# Mutating a minibinder against a DUF3006 protein

The target is a DUF3006 domain-containing protein from Caryophanon. Its site combines strands and loops rich in charged residues with a helix that offers a strip of hydrophobic side chains.

Target sequence: MPLTEYTLDRYEHDYAIFLKRPEECEQLLVHRSEMLGTAQAGDICTVIPQNGKFIVQVLSNKTKQVQHQAEDLLAKLRNKKKRT

Starting minibinder, 94 residues: DEALRRFRRRAPAVGEQFERLFPRLRKEKPKGRSKYYRQLYRLATRYPGQAARFARRLAERDDDVSYEVVEFAAETLYENGFFEQSASLLRLLQ

Structure prediction before any mutation:
């Protein structure tokens, strides 16, 4: 069964705000004292509740993949505007 | 607890800031839009998820100013490490 993936949107005081992928319509709020693992805003993560805590693991390969996709799309857009 | 209550109250106010920003930006002459883009940048870097949702709604309008704002949001999100959200917006501009 695939693990639920989230994007870490931001930290607000003592809470991490995760948005459920891919729609990002659902929020998961995790108090930092209950958070096992570290992440930076923008990271794609798994967030697994366990024993009253949340295990957070950054999906580095997926983050790199989407970064390259965004770079390519942005470059194509900028090149398109230059030609017009 | 207190932080959570503040979070819930603040979310509607942030949404209102995006909603007020766009009509003012749209009415402005192109040369005068820079102050509104600076405000949009500050909001998008602080509230990236709300910026992405706002931009996706703007893309539905299918006009040049809306697309300009969506492109700016996509660039801002990319610069700040929100690559998937940026790519999602950029695909709407294809």
């Amino acid at each position: 069964m695939p693990l639920t993936e989230y994007t870490l949107d931001r930290y607000e005081h003592d809470y991490a705000i995760f948005l459920k992928r891919p729609e990002e319509c659902e929020q998961l709020l995790v108090h930092r004292s209950e958070m096992l693992g570290t992440a930076q805003a923008g990271d794609i993560c798994t967030v697994i509740p366990q024993n009253g805590k949340f295990i957070v693991q950054v999906l580095s390969n997926k983050t790199k993949q989407v970064q390259h996709q965004a770079e390519d799309l942005l470059a194509k857009l900028r090149n398109k505007k230059k030609r017009t | 607890d207190e932080a959570l209550r503040r979070f819930r109250r603040r979310a509607p106010a942030v949404g209102e800031q995006f909603e007020r920003l766009f009509p003012r930006l749209r009415k402005e002459k192109p040369k005068g839009r820079s102050k509104y883009y600076r405000q949009l940048y500050r909001l998008a870097t602080r509230y990236p998820g709300q910026a992405a949702r706002f931009a996706r709604r703007l893309a539905e309008r299918d006009d040049d100013v809306s697309y300009e704002v969506v492109e700016f949001a996509a660039e801002t999100l990319y610069e700040n490490g929100f690559f998937e959200q940026s790519a999602s917006l950029l695909r709407l501009l294809q």

Every structure and binding outcome here comes from computation rather than experiment. Each round mutates the best design so far and is compared with it.

## Round 1: P48G+F82Y+E84D

Q: Would P48G+F82Y+E84D change how the binder holds the target?

A: Yes, it is predicted to bind far more weakly. G48 loses most of proline's contact with target D9. Loop residue Y82 hydrogen-bonds to that aspartate's backbone but leaves target T7, while D84 keeps the salt bridge to target R21. Flexible glycine may loosen binder helix 3, though its effect is not isolated. The starting design stays.

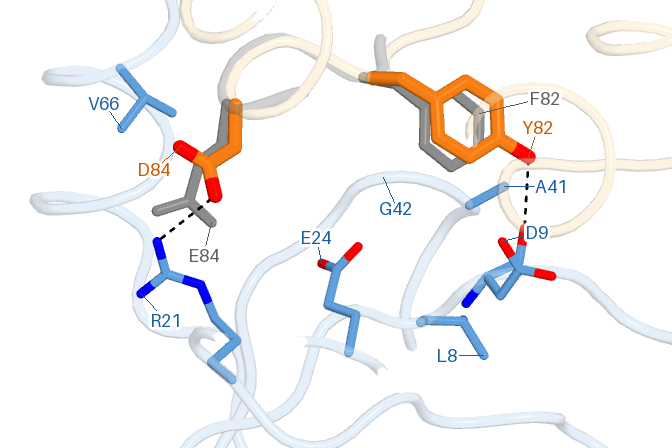
F82Y and E84D near target D9, R21 and V66, with old side chains gray, new ones orange and target residues blue. Dashes in these pictures mark polar contacts in a single prediction; the text follows the consensus of the predictions, so the two can differ.

## Round 2: G81Y+E84L

Q: Does G81Y+E84L retain, exceed or fall short of the starting design's binding?

A: It falls far short in the prediction. Y81, like the loop glycine it replaces, only grazes target G42. In helix 5, L84 trades the salt bridge to target R21 for wider packing. Binder E75 and Y78 also lose polar links to the target helix, which may contribute.

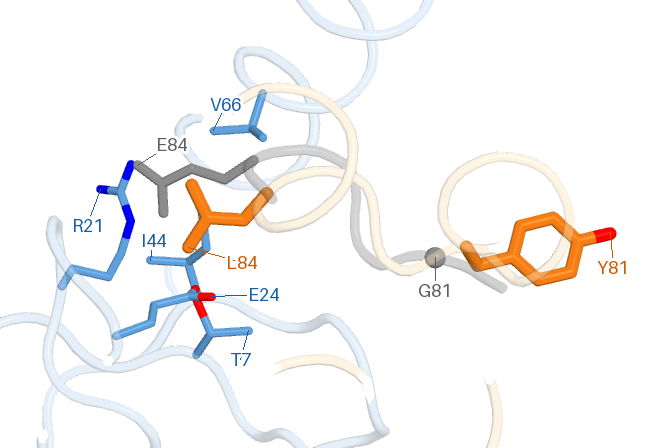
G81Y and E84L, with target T7, R21, E24 and V66.

## Round 3: R6K+P48G+R91D

Q: True or false: R6K+P48G+R91D would favor binding?

A: False; predicted binding is much weaker. Originally, binder R6 hydrogen-bonds to target H13, P48 rests on target D9, and R91 reaches target Q69 and L73. The variant cannot be placed reliably on the target, so its contacts offer no explanation.

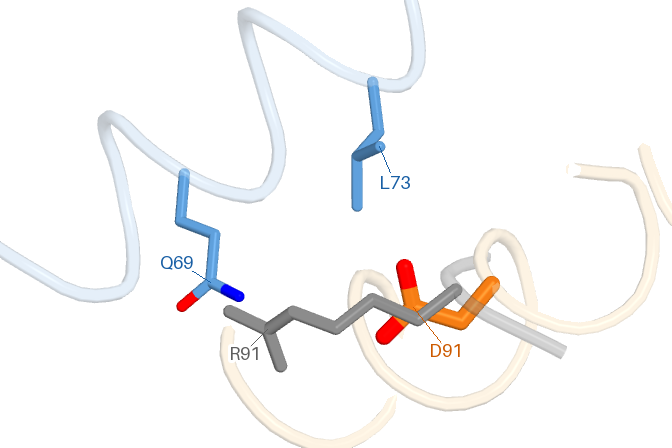
R91D with target Q69 and L73.

## Round 4: N80G+E84R

Q: Weaker or stronger: the binder with N80G+E84R?

A: Weaker, as modelled. Binder position 80 hardly meets target A41 in either form. R84 still lies against target R21 and V66, but a salt bridge becomes a pairing of positive charges, a plausible source of the loss.

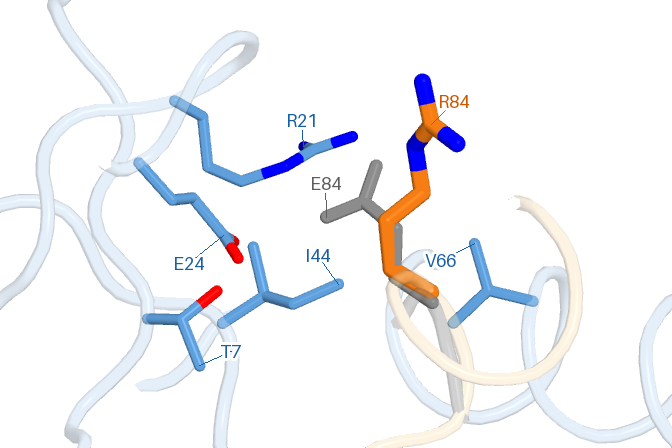
E84R beside target R21, E24 and V66.

## Round 5: P48I+E71D

Q: Assume P48I+E71D is introduced. Is binding predicted to drop?

A: Yes, sharply. I48 keeps contact with target D9 and adds a backbone hydrogen bond. In helix 4, D71 retains the salt bridge to target K81 but stops packing against it and target L77. Either aspartate's shorter reach or the loss of proline's rigidity could be responsible.

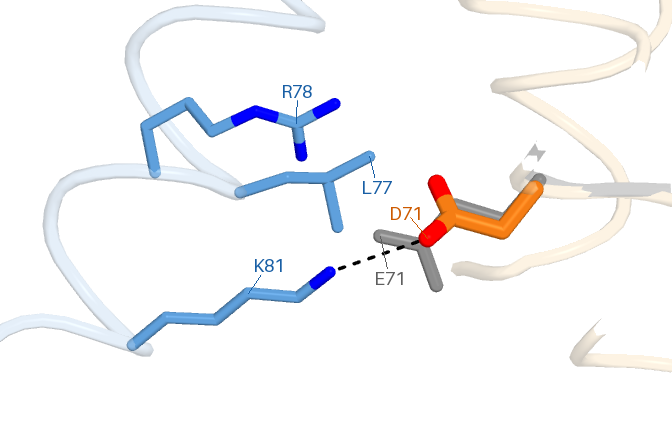
E71D with target L77, R78 and K81.

## Round 6: E75K+E84V

Q: Would E75K+E84V make the binder bind any differently?

A: No, predicted binding is essentially unchanged. K75 gives up the salt bridge to target R78 and sits near positive target K81. V84 exchanges its salt bridge for packing against target T7 and I44, keeping V66. New hydrophobic contacts may offset the lost charge pairs. The starting design stays.

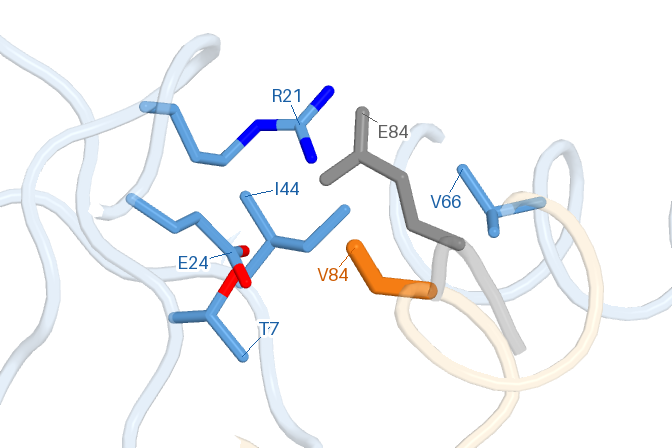
E84V among target T7, R21, I44 and V66.

## Round 7: Y47M+L90K+Q94N

Q: Does Y47M+L90K+Q94N match, exceed or fall short of the best design so far?

A: It is predicted to fall far short. Before mutation, Y47 lies against target R10, L90 against target L73 and L74, and Q94 against target L73. No dependable arrangement emerges for the variant. A charged lysine would suit those leucines poorly, but that is only an inference.

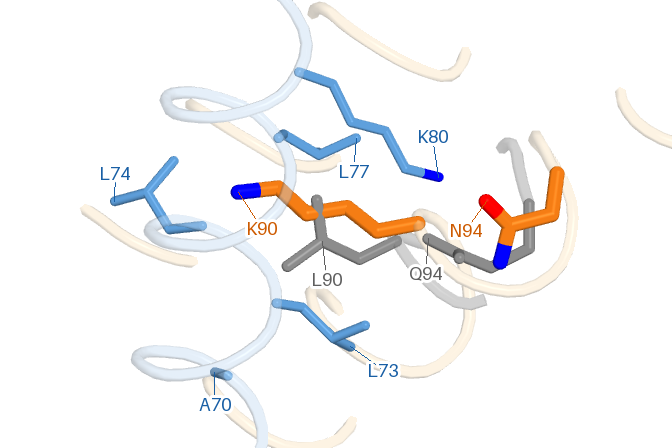
L90K and Q94N with target L73, L74 and L77.

## Round 8: Y78N+E84F+Q94R

Q: True or false: Y78N+E84F+Q94R would strengthen binding?

A: False; computed binding weakens greatly. Binder Y78 covers target A70, E71 and L74, whereas the small N78 reaches only L74. F84 leaves target R21 and V66 for P22 and E24, and R94 leaves target L73. All three give up packing on the target helix, which may explain the decline.

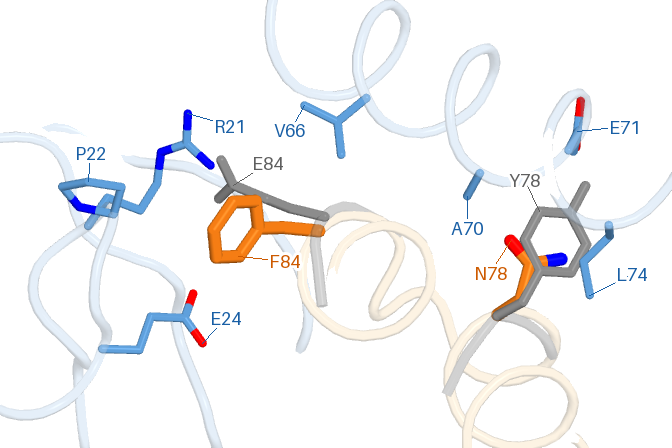
Y78N and E84F with target P22, E24, A70, E71 and L74.

## Round 9: R10Q+Y78F

Q: Is the binder weaker or stronger with R10Q+Y78F?

A: Neither, by prediction, and the pair is not kept. Binder Q10 loses the salt bridge to target E12. F78 cannot hydrogen-bond to target E71 but preserves tyrosine's packing. Together with round 8, this suggests the ring matters more than its hydroxyl.

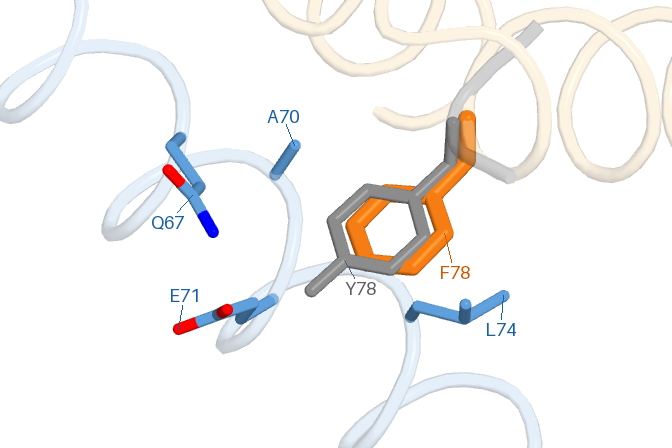
Y78F against target A70, E71 and L74.

## Round 10: R53M+Q85E

Q: Suppose R53M+Q85E is introduced. Is binding expected to fall?

A: No, it is expected to stay level. Both binder positions lose hydrogen bonds to target E24, and E85 puts a negative charge beside it. These links to a target loop appear dispensable. The starting design is still the best design so far.

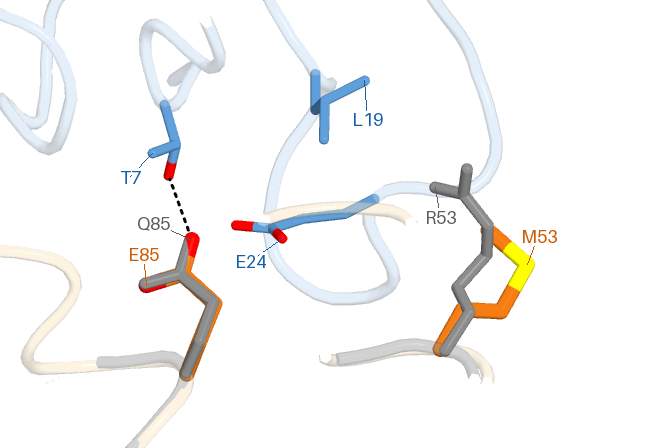
R53M and Q85E near target T7, L19 and E24.

## Round 11: A3Q+G81R

Q: Would A3Q+G81R alter binding to the target?

A: Yes, it is predicted to bind more strongly. In helix 1, Q3 keeps alanine's contact with target Y15 and adds hydrogen bonds to the side chain and backbone of target D14. Where glycine only brushed target G42, R81 lies along target Q40, hydrogen-bonds to the A41 backbone and forms a salt bridge with D43. Both longer side chains reach new polar partners, so either may drive the gain. Both are carried forward.

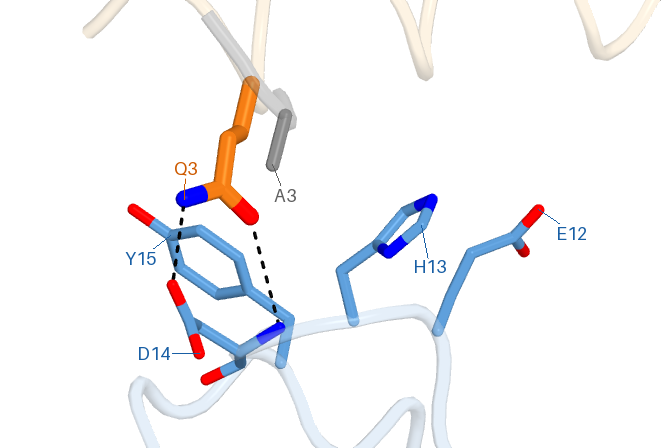
A3Q beside target H13, D14 and Y15.

## Round 12: D1A+G49E+F83Y

Q: Does D1A+G49E+F83Y retain, exceed or fall short of the binding of the best design so far?

A: Its modelled binding falls far short. A1 loses the hydrogen bond to target Y15, and E49 loses glycine's backbone hydrogen bond to target D9. Y83 keeps phenylalanine's contacts with target T63, V66 and Q67. The binder shifts, and its Q3 leaves target D14. A larger, acidic residue may fit badly beside target D9.

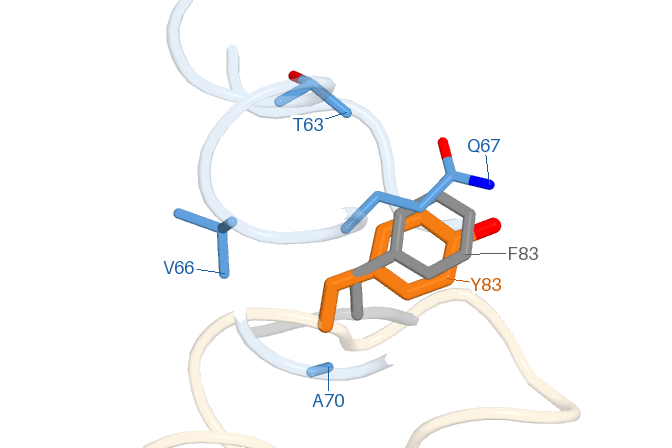
F83Y against target T63, V66 and Q67.

## Round 13: L4M+Y47S+R81S

Q: True or false: L4M+Y47S+R81S would favor binding?

A: False; it is predicted to disfavor binding. The binder repositions, with M4 meeting target L28, P49 and F54 instead of Y15. S47 adds a hydrogen bond to target R10, but short S81 loses arginine's links to target Q40, A41 and D43. That loss, along with the bonds from binder Q3 to target D14, may outweigh the new contacts.

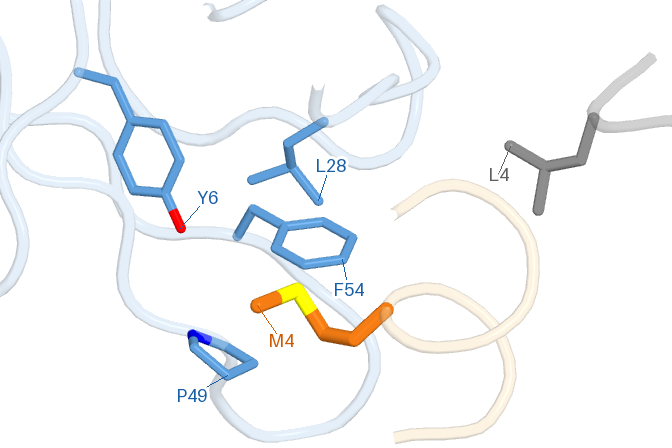
L4M near target L28, P49 and F54, with the old binder overlaid on the new pose.

## Round 14: R53M+L93W

Q: Weaker or stronger: the R53M+L93W variant?

A: Much weaker, according to the prediction. M53 loses the hydrogen bond to the target E24 backbone, while W93 gains packing against target L77. Binder D1 and Q3 lose their hydrogen bonds too. R53M is tolerated in round 10, casting suspicion on the bulky tryptophan, but the backgrounds differ and the local contacts do not explain so large a drop.

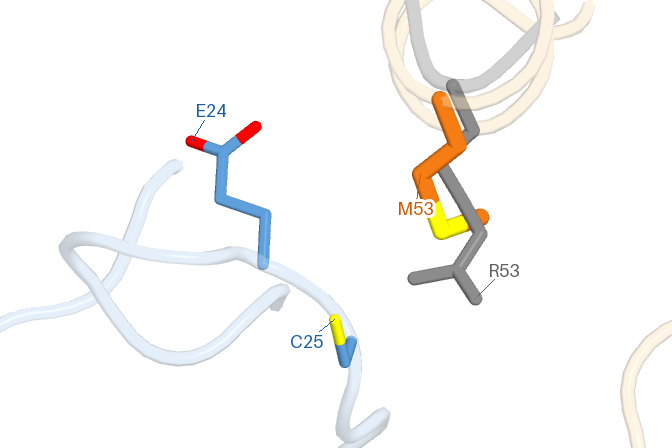
R53M beside target E24 and C25.

## Round 15: P48H+E84K

Q: Assume P48H+E84K is made. Does predicted binding drop?

A: Yes, it is predicted to drop steeply. H48 hydrogen-bonds to target D9 and touches L19, while K84 replaces attraction to target R21 with a like charge. The binder shifts and loses its bonds to target D14. Repulsion would agree with round 4, although every round that replaces binder P48 also fares poorly.

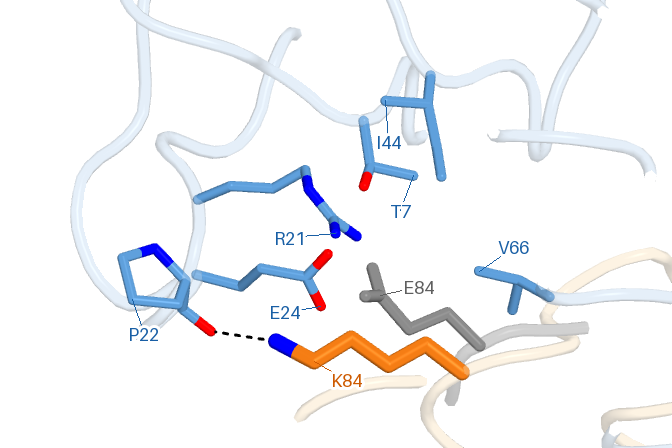
E84K near target R21, P22 and E24.

## Round 16: Q3N+F7Y+E84L

Q: Would Q3N+F7Y+E84L bind any differently from the best design so far?

A: No, it is modelled as about the same, and is not kept. The shorter N3 loses target D14 and Y15. Y7 keeps target Q27 but leaves I17 and L29. L84 packs against target R21, I44 and V66 without a salt bridge. That packing may compensate, but the contacts do not clearly explain the tie.

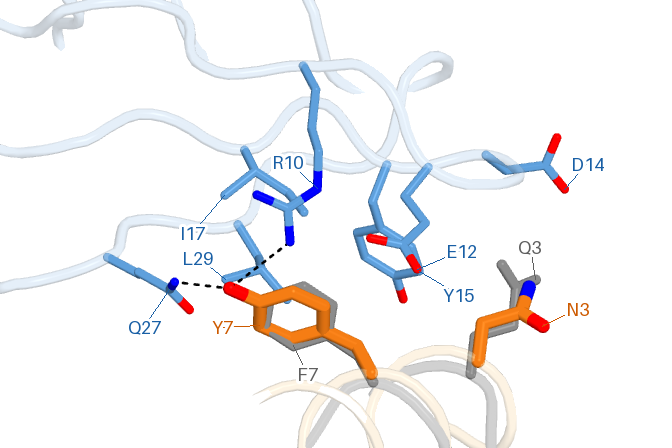
Q3N and F7Y with target D14, Y15, I17, Q27 and L29.

## Round 17: F7L+Y67F+E84S

Q: Does F7L+Y67F+E84S match, exceed or fall short of the best design so far?

A: It exceeds it in predicted binding. L7 settles against target E12 and Y15, replacing phenylalanine's contacts with target I17, Q27 and L29. Binder position 67 has no lasting contact in either form. S84 hydrogen-bonds to target R21 and still touches V66, without putting a negative charge near target E24. A neutral polar residue may suit this mixed-charge patch, though no mutation is isolated. All three are carried forward.

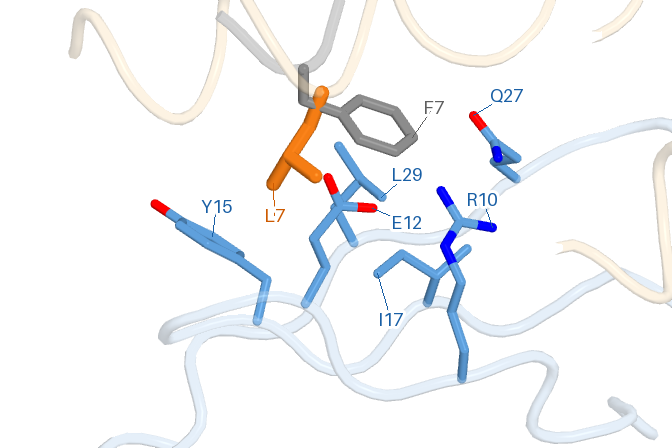
F7L among target E12, Y15, I17, Q27 and L29.

## Round 18: R42D+F82H+L90A

Q: True or false: R42D+F82H+L90A would improve binding?

A: False; predicted binding is about unchanged, and the mutations are not kept. Binder position 42 makes no stable contact before or after. H82 leaves target T7 but keeps D9, A41 and G42. A90 holds target L73 and releases L74, which binder E75 now touches, perhaps compensating.

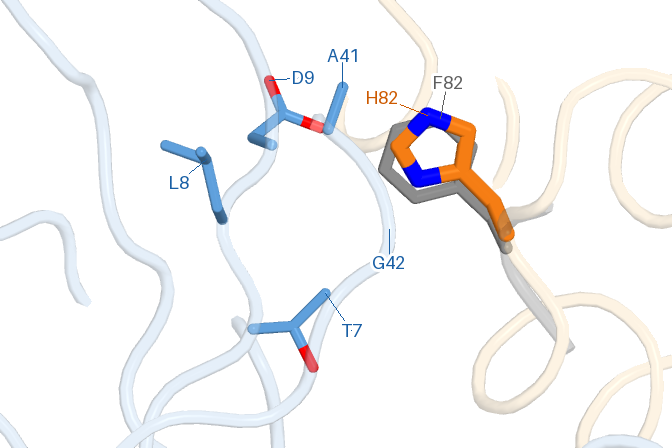
F82H near target T7, D9, A41 and G42.

## The resulting design

The overall best is the round 17 design, carrying A3Q+F7L+Y67F+G81R+E84S. It is predicted to bind better than the start, with a confidently modelled interface.

Final sequence: DEQLRRLRRRAPAVGEQFERLFPRLRKEKPKGRSKYYRQLYRLATRYPGQAARFARRLAERDDDVSFEVVEFAAETLYENRFFSQSASLLRLLQ

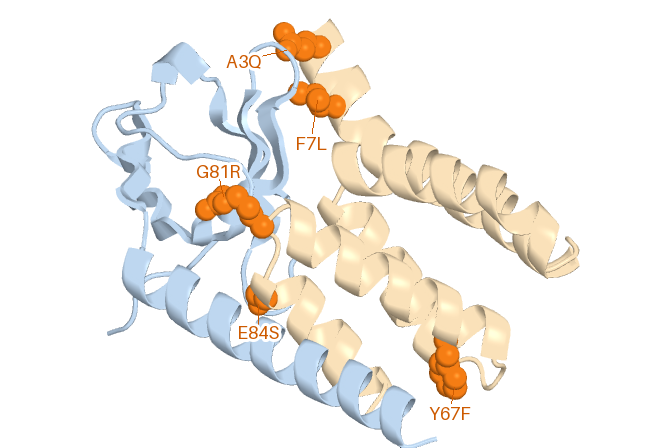
The final complex, with the target pale blue, the binder pale orange and side chains that differ from the start as orange spheres.

## What this target wants from a binder

Along the target helix, the predictions favor hydrophobic cover from binder Y78, F83, A87 and L90. An aromatic ring appears sufficient at 78, and alanine is tolerated at 90. Binder E71 has the length to pack against target L77 while pairing with K81.

On the strands and loops, the favored designs keep binder P48 and G49 beside target D9, a ring at 82, and a long, positive R81 reaching target D43. They place small, neutral S84 by target R21, leucine at 7 against target Y15, and glutamine at 3 by target D14, although round 16 suggests those last bonds are not essential.

The predictions argue against positive charge at binder 84 or 90, glutamate at 49, a small polar residue at 78, tryptophan at 93 and replacing P48. Because every mutation arrives with others, each preference remains an inference.